Designing a minibinder against a DUF2019 domain protein

The chemical problem at this site is that greasy and polar groups sit side by side. The target, a DUF2019 domain-containing protein from Pseudomonadota, presents aliphatic and aromatic side chains among carboxylates, hydroxyls and exposed loop backbone. A binder has to cover nonpolar surface without stranding polar groups away from water.

Target sequence: MKFNNVAQAIQYFEKYSDIHGKATLEGNYKLANSSYKKIVSAKNYLLSMDEIDSLEVLLHSKSNSVINWAASYLLFSKNFSEISQEKLAEIANTSDIFGLAAETILSEWKLGNLSLEN

The starting binder has 73 residues, with two helices joined by a loop: MSKLEELREKVERALEIADYLEILRNIPTPFGGGYRDKGFLEAMIKLSLEQLEEVIEEAEEIYEEIAEELREQ

Modelled complex:
């Protein structure tokens, strides 16, 4: 998809990171796969505009899936890395797949295994 | 909380982890960004298996405590 501006890319990112979480819980692998590609597309646009920090607003989402996706990229932000780690640690305390995901993201970040290219 | 209730909670947690592993097996996309290729799946599966092993060990300990208490009666 071509994006016209940063705000559109953020809304697209939010929409499909929420859909990805729901599709995963439902076992809808086709929707989960297509949503994953759309999330990455929005992230790549934001990176190309030097606007990854604009994902910060999504750390306040009601959806733990949205928070996990946004925080995983914001870990690389000098401005928002610490708050993103705090949000992931908070989600890691939930007893669901999103808590496991948050715990895994934090563990892999600390090991140096994450990259913005993905 | 009684020993039997504690044991029941550990079994329920093990079943939750088994459900996570089933989801991971069927939907091989990351639950967040930043992962190289399939590194996300390997990391989440490894963590899930470590947690499952811990829960099983805890359940075994509770079982042994229950068995000891019953033998003392």
């Amino acid at each position: 998809m071509k994006f016209n501006n940063v705000a559109q890319a953020i809304q697209y990112f939010e929409k499909y990171s929420d859909i990805h979480g729901k599709a995963t819980l439902e076992g809808n692998y086709k929707l989960a796969n297509s949503s994953y590609k759309k999330i990455v597309s929005a992230k790549n646009y934001l990176l190309s505009m030097d606007e990854i920090d604009s994902l910060e607003v999504l750390l306040h989402s009601k959806s733990n899936s949205v928070i996990n996706w946004a925080a995983s990229y914001l870990l690389f932000s000098k401005n928002f890395s610490e708050i993103s780690q705090e949000k992931l640690a908070e989600i890691a305390n939930t007893s669901d797949i999103f808590g496991l995901a948050a715990e895994t993201i934090l563990s892999e970040w600390k090991l140096g295994n994450l990259s913005l290219e993905n | 909380m009684s020993k039997l209730e504690e044991l029941r909670e550990k079994v329920e947690r093990a079943l939750e982890i088994a459900d996570y592993l089933e989801i991971l097996r069927n939907i091989p996309t990351p639950f967040g960004g930043g992962y190289r290729d399939k590194g996300f799946l390997e990391a989440m599966i490894k963590l899930s298996l470590e947690q499952l092993e811990e829960v099983i060990e805890e359940a075994e300990e509770i079982y042994e405590e229950i068995a000891e208490e019953l033998r003392e009666q």

All structures here are predictions, and every verdict on binding is computed from them rather than measured. Each mutant is built on and compared with the current lead, initially the starting binder. Residues not marked as the target's belong to the binder.

1. R13S+Y20H+Y35I. In helix 1, Arg13 grazes target Ser95, while Tyr20 lies against target Asp96, Ile97 and Leu100 and hydrogen-bonds to nearby backbone. In the loop, Tyr35 rests on target Glu108 and Leu114. With these changes, predicted binding weakens sharply. No reliable pose emerges, so blaming the loss of the tyrosines is only a guess.

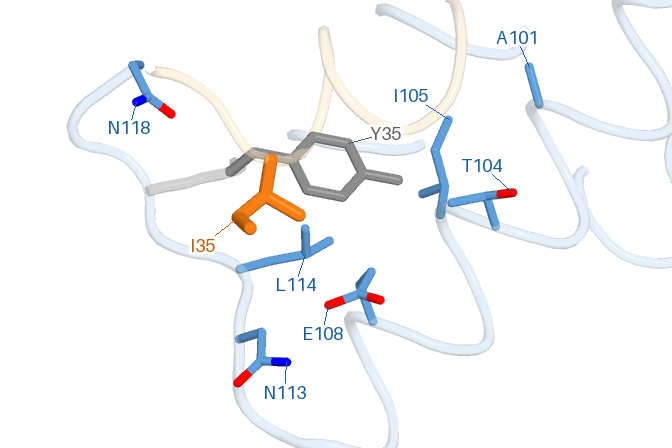
Y35I near target Glu108, Leu114 and Asn118, with the old side chain gray, the new one orange and target residues blue. In every panel, a dashed line is a polar contact in that particular model; the description keeps to bonds found in a majority of the models.

2. G34I+M44W+L47H. Loop Gly34 shares a backbone hydrogen bond with target Ser115, and Met44 and Leu47 in helix 2 cover the target helix around Leu100 and Thr104. This combination is modeled as impairing binding. The binder cannot be placed with confidence; the bulkier side chains may crowd the interface.

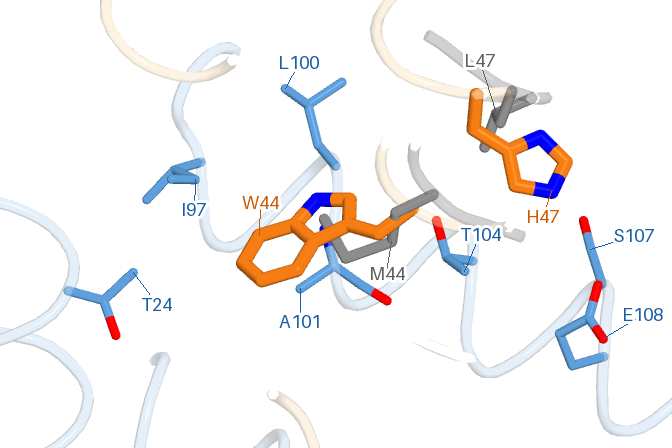
M44W+L47H beside target Ile97, Leu100, Ala101 and Thr104.

3. Y20F+P28D+R36N. Tyr20 hydrogen-bonds to the backbone of target Ser95 and Asp96. In the loop, Pro28 has no lasting contact and Arg36 only brushes target Asn118. What this set does, basically, is boost predicted binding greatly, and it becomes the current lead. Phe20 keeps the packing without the hydrogen bonds, Asp28 and Asn36 make no stable contact, and Arg13, Ile23 and Asn26 gain contacts. Perhaps the hydroxyl costs more to desolvate than it repays, though the loop changes could matter too.

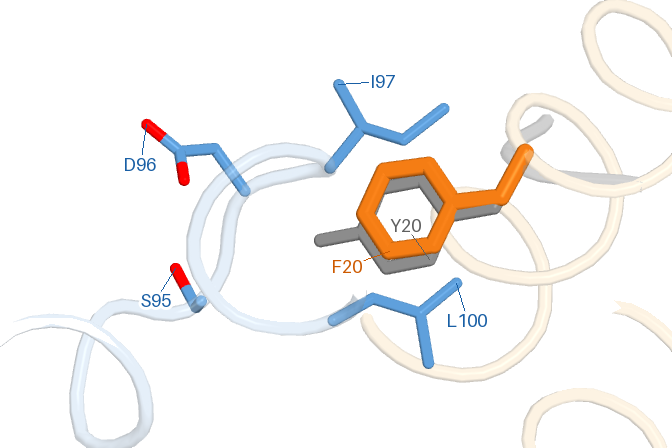
Y20F beside target Ser95, Asp96, Ile97 and Leu100.

4. E16M+M44H+L47I+Q51R. Glu16 in helix 1 hardly reaches target Ser95. Met44 and Leu47 both touch target Leu100 and Thr104, and Gln51 hydrogen-bonds to target Glu103. With these changes, predicted binding improves, and all are carried forward. Met16 covers target Asp96, Ile97 and Leu100, while Arg51 lies on target Leu100 and forms a salt bridge with target Glu103. His44 and Ile47 touch less than their predecessors, so the added nonpolar cover and charge pairing seem the likelier contributors.

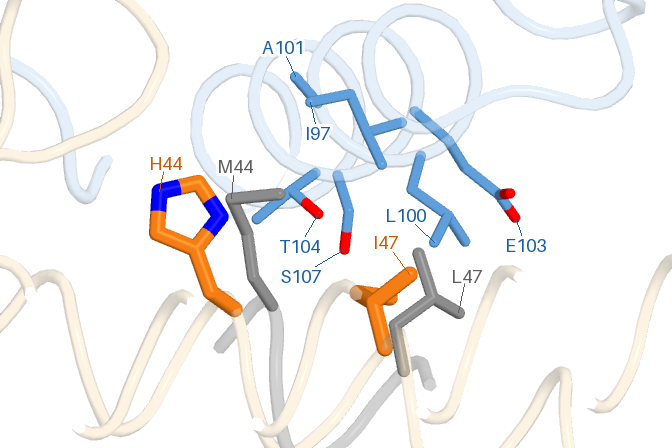
L47I+M44H facing target Leu100, Ala101, Glu103 and Thr104.

5. M16L+I23S+T29Y+R51K. Met16 and Arg51 both contact target Leu100, Ile23 in helix 1 meets target Thr24, and loop Thr29 hydrogen-bonds to target His20. As modeled, this mutant appears to impair binding severely. Leu16 falls short of target Leu100, Ser23 scarcely touches, and Tyr29 bonds to target His20 only through its backbone, although Lys51 retains the salt bridge. Thinner packing and a disturbed loop may share the blame.

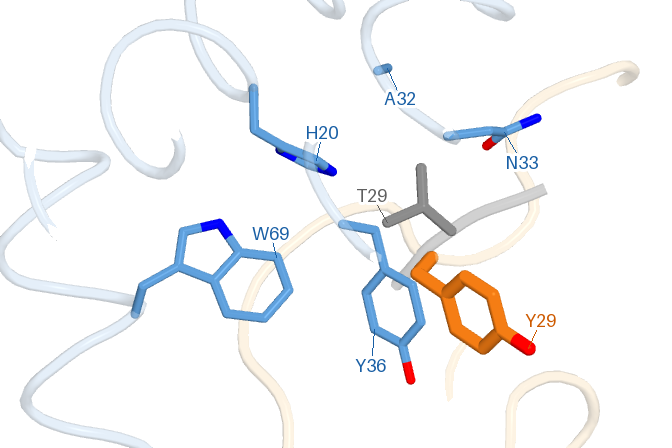
T29Y among target His20, Ala32, Asn33 and Tyr36.

6. N26D+T29I+I47V. Asn26, at the end of helix 1, leans on target Tyr29, Thr29 bonds to target His20, and Ile47 touches target Glu103 and Thr104. What these changes do is reduce predicted binding a great deal. Asp26 disengages and Ile29 touches only target Asn33, whereas Val47 keeps its partners. That points tentatively to the first two changes, especially as isoleucine has no hydroxyl to offer a histidine.

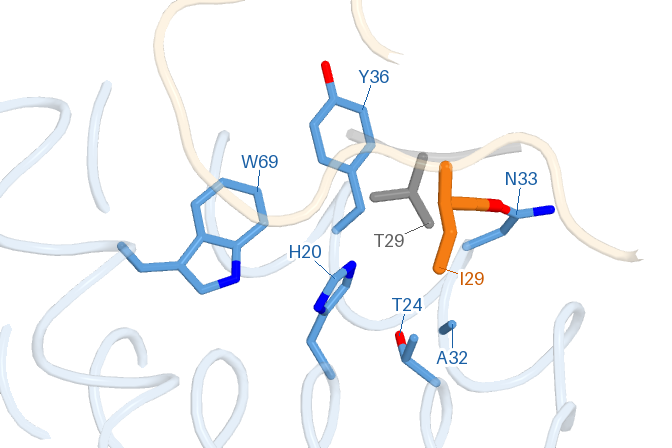
T29I near target His20, Asn33 and Tyr36.

7. Y35F. Tyr35 sits against target Thr104, Ile105, Glu108 and Leu114 and hydrogen-bonds to the backbone of that isoleucine. With Y35F, computed binding improves, giving a new current lead. Phe35 keeps the same packing partners, and Ile17 gains contact with target Leu100, though the loop loosens around target His20. Since only the hydroxyl is removed, this niche probably prefers a plain ring, even at the price of a hydrogen bond.

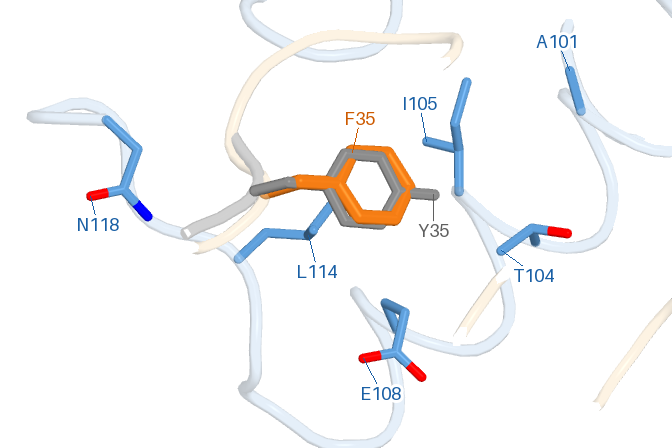
Y35F against target Thr104, Ile105, Glu108 and Leu114.

8. D28T+F31G+F35K. Within the loop, Asp28 bonds through its backbone to target Asn33, Phe31 covers target His20 and Thr24, and Phe35 fills the niche just described. What is modeled here removes both rings, and it appears to enhance binding, so this becomes the current lead. The pose shifts: Thr28 meets target Tyr36 and makes a backbone hydrogen bond to target His20, Phe20 reaches target Thr24, and Gly31 and Lys35 make only glancing contact. In this pose Phe40, in helix 2, covers the former partners of Phe35. Glycine may let the loop settle differently, but no change is tested alone.

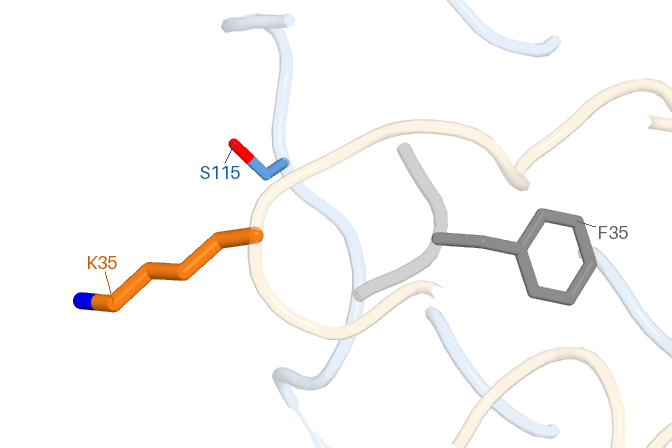
F35K near target Ser115, with the old binder laid onto the new pose.

9. G34A. Gly34 only skims target Glu117 and Asn118. What G34A does, basically, is cut predicted binding sharply. Ala34 also makes little contact, but Gly33 loses its backbone hydrogen bond to target Asn118, and Ile23 leaves target Thr24. The loop probably needs a backbone shape that glycine adopts more easily.

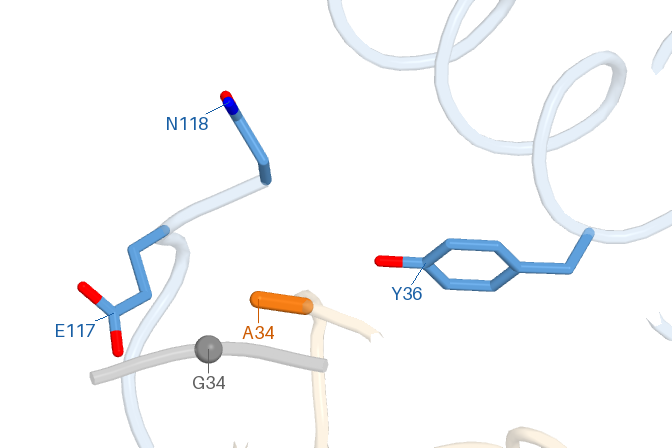
G34A near target Tyr36, Glu117 and Asn118.

10. R13Q+G39R+F40R+A43F. Arg13 bonds to the backbone of target Ser95. In helix 2, Gly39 and Ala43 lie by target Glu108, and Phe40 covers target Thr104, Ile105, Glu108 and Leu114. With these changes, predicted binding weakens greatly. Gln13 loses the hydrogen bond, Phe43 adds target Ser107, and Arg40 retains only target Glu108. Arg39 forms a salt bridge with that glutamate, which apparently cannot make up for the lost aromatic packing.

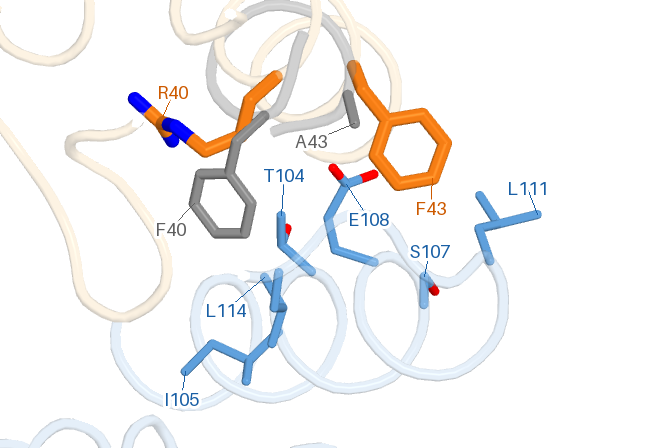
F40R+A43F beside target Ile105, Ser107, Glu108 and Leu114.

11. F20R. Phe20 spans target Thr24, Ile97 and Leu100. The modeled swap appears to impair binding. Arg20 holds on to target Ile97 alone, suggesting that a flexible, charged chain is a poor substitute for a ring on this largely nonpolar patch.

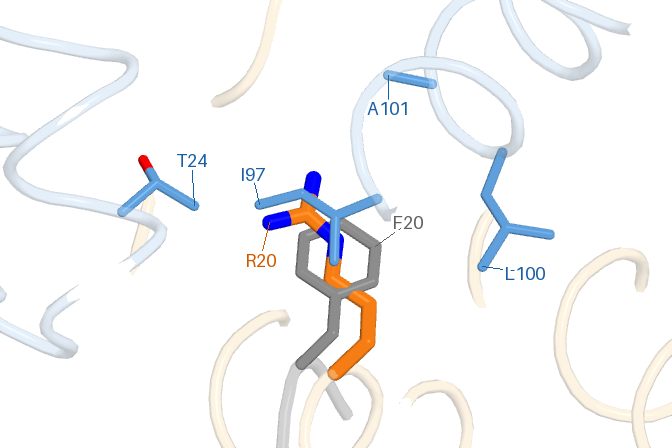
F20R among target Thr24, Ile97 and Leu100.

12. M16L+N26S+I27A. Met16 touches target Asp96 and Ile97, Asn26 meets target Tyr29 and Asn33, and loop Ile27 rests on target Thr24 and Tyr29. What this mutant does is reduce expected binding. Leu16 and Ser26 preserve their contacts, but Ala27 and Ile23 both lose target Thr24, making the shorter side chain at 27 the main suspect.

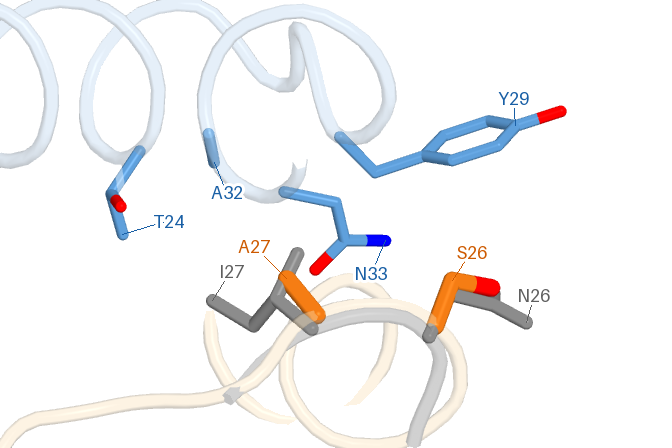
I27A+N26S beside target Thr24, Tyr29 and Asn33.

13. G31A+N36R+H44M. Gly31 brushes target Ser72, Ile105 and Leu114, Asn36 grazes target Asn113, and His44 sits on target Ala101 and Thr104. With these changes, predicted binding falls steeply. Met44 keeps the same partners, Arg36 finds no steady one, and Ala31 touches only lightly. Pro30 loses target Asn68 and Gly33 its bond to target Asn118, so the added methyl may be displacing the loop.

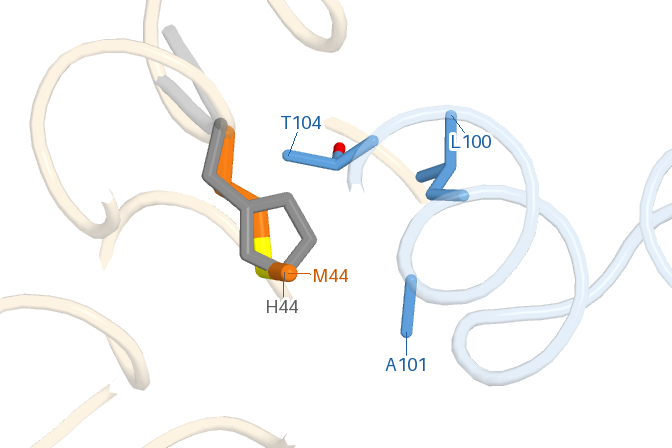
H44M facing target Leu100, Ala101 and Thr104.

14. P30K+H44G+I47D+R51S. Loop Pro30 nestles against target Asn68 and Trp69, while His44, Ile47 and Arg51 line the target helix from Leu100 to Thr104. This set is modeled as impairing binding severely, and it yields no trustworthy pose to inspect. Plausibly, glycine destabilizes helix 2, aspartate repels target Glu103, and too much packing disappears.

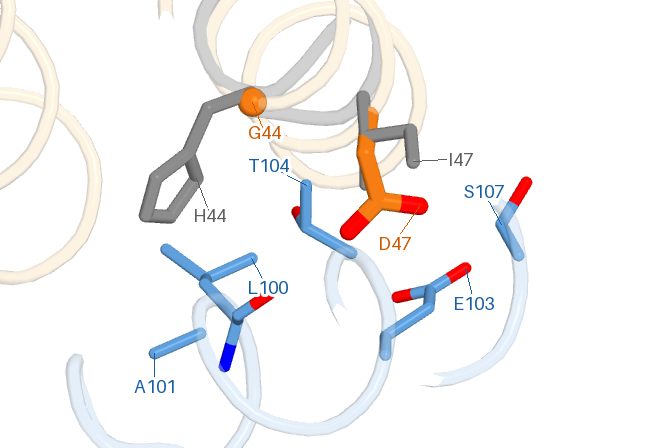
I47D+H44G near target Ala101, Glu103 and Thr104, with the mutant laid onto the earlier design's pose.

15. G31S. Gly31 lies just within reach of target Ser72, Ile105 and Leu114. What G31S does, on its own, is reduce predicted binding drastically. Ser31 makes only faint contacts. New hydrogen bonds form elsewhere in the loop, but Gly33 lets go of target Asn118, and Ile17 and Ile23 lose packing. As with the mutant carrying Ala31, even a small side chain here seems to upset the fit.

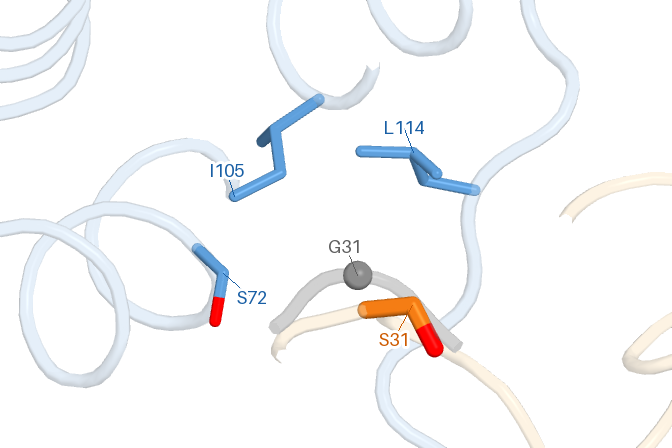
G31S near target Ser72, Ile105 and Leu114.

16. R13E. Arg13 touches target Ser95 and hydrogen-bonds to its backbone. With R13E, predicted binding holds about steady, and the current lead keeps its arginine. Glu13 still touches the serine, but the hydrogen bond goes, as does the salt bridge from Arg51 to target Glu103. Neither looks essential, perhaps because water competes well for these groups.

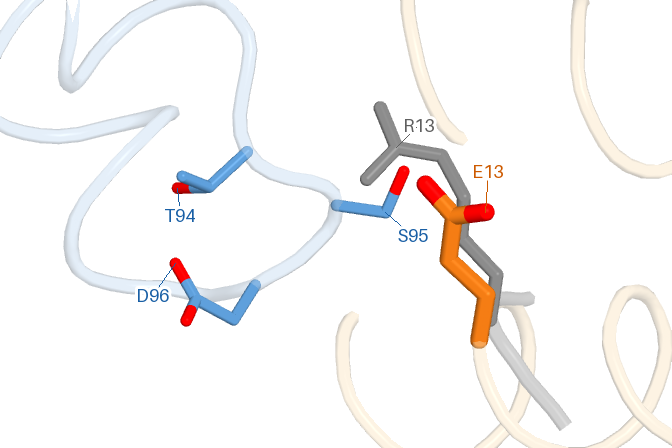
R13E beside target Thr94, Ser95 and Asp96.

17. R13K+N26W+I27H. Arg13 bonds to target Ser95, Asn26 and Ile27 share target Tyr29, and Ile27 also meets target Thr24. In the model, these changes appear to impair binding badly. Lys13 loses its hydrogen bond, Trp26 gains no partners, and His27 adds a hydrogen bond to target Thr24 and contact with target Ala32. Meanwhile Phe20 slips off target Leu100 and Ile23 off target Thr24. Since position 13 tolerates glutamate, the likelier cause is that the new rings disturb helix 1 packing.

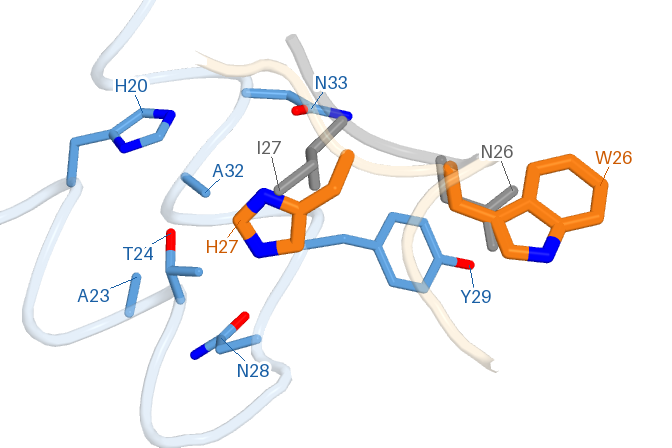
I27H+N26W among target Thr24, Tyr29, Ala32 and Asn33.

The best design overall is mutant 8, predicted to bind far better than the start. It accumulates E16M+Y20F+P28T+F31G+Y35K+R36N+M44H+L47I+Q51R through mutants 3, 4, 7 and 8.

Final sequence: MSKLEELREKVERALMIADFLEILRNITTPGGGGKNDKGFLEAHIKISLERLEEVIEEAEEIYEEIAEELREQ

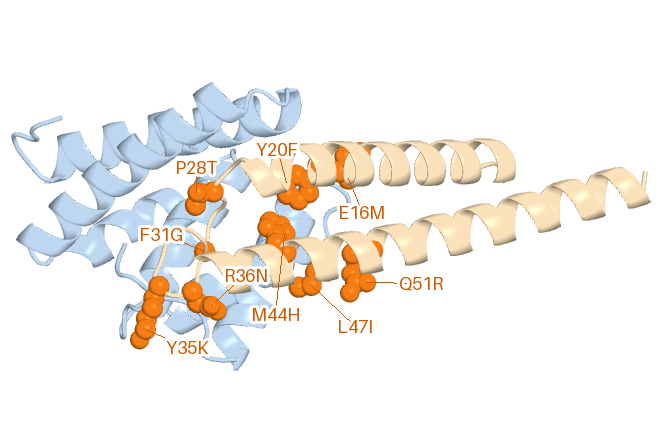
The whole final complex, with the target pale blue, the binder pale orange and side chains that differ from the start as orange spheres.

So what does this target want? The predictions favor nonpolar cover from helix 1, with Met16, Ile17 and Phe20 over target Ile97 and Leu100, and aliphatic side chains like Ile23 and loop Ile27 against target Thr24 and Tyr29. In helix 2, they favor an aromatic Phe40 by target Ile105 and Leu114, with His44, Ile47 and Arg51 following the target helix. The ring at 20 is supported by a single change, whereas the helix 2 preferences are inferred from contacts and combined changes.

In the loop, the preferred pose places Thr28 by target His20 and Tyr36, Pro30 on target Asn68 and Trp69, and the backbone of Gly33 against target Asn118. It appears to need glycine at 31 and 34, even though both make little contact themselves.

The predictions argue against adding side chains at those glycines or putting arginine at 20, and less directly against charge at 40 or a small or polar residue at 27. Position 13 is more forgiving. Extra hydrogen bonds and salt bridges are not expected to rescue binding when they come at the expense of nonpolar packing or loop shape.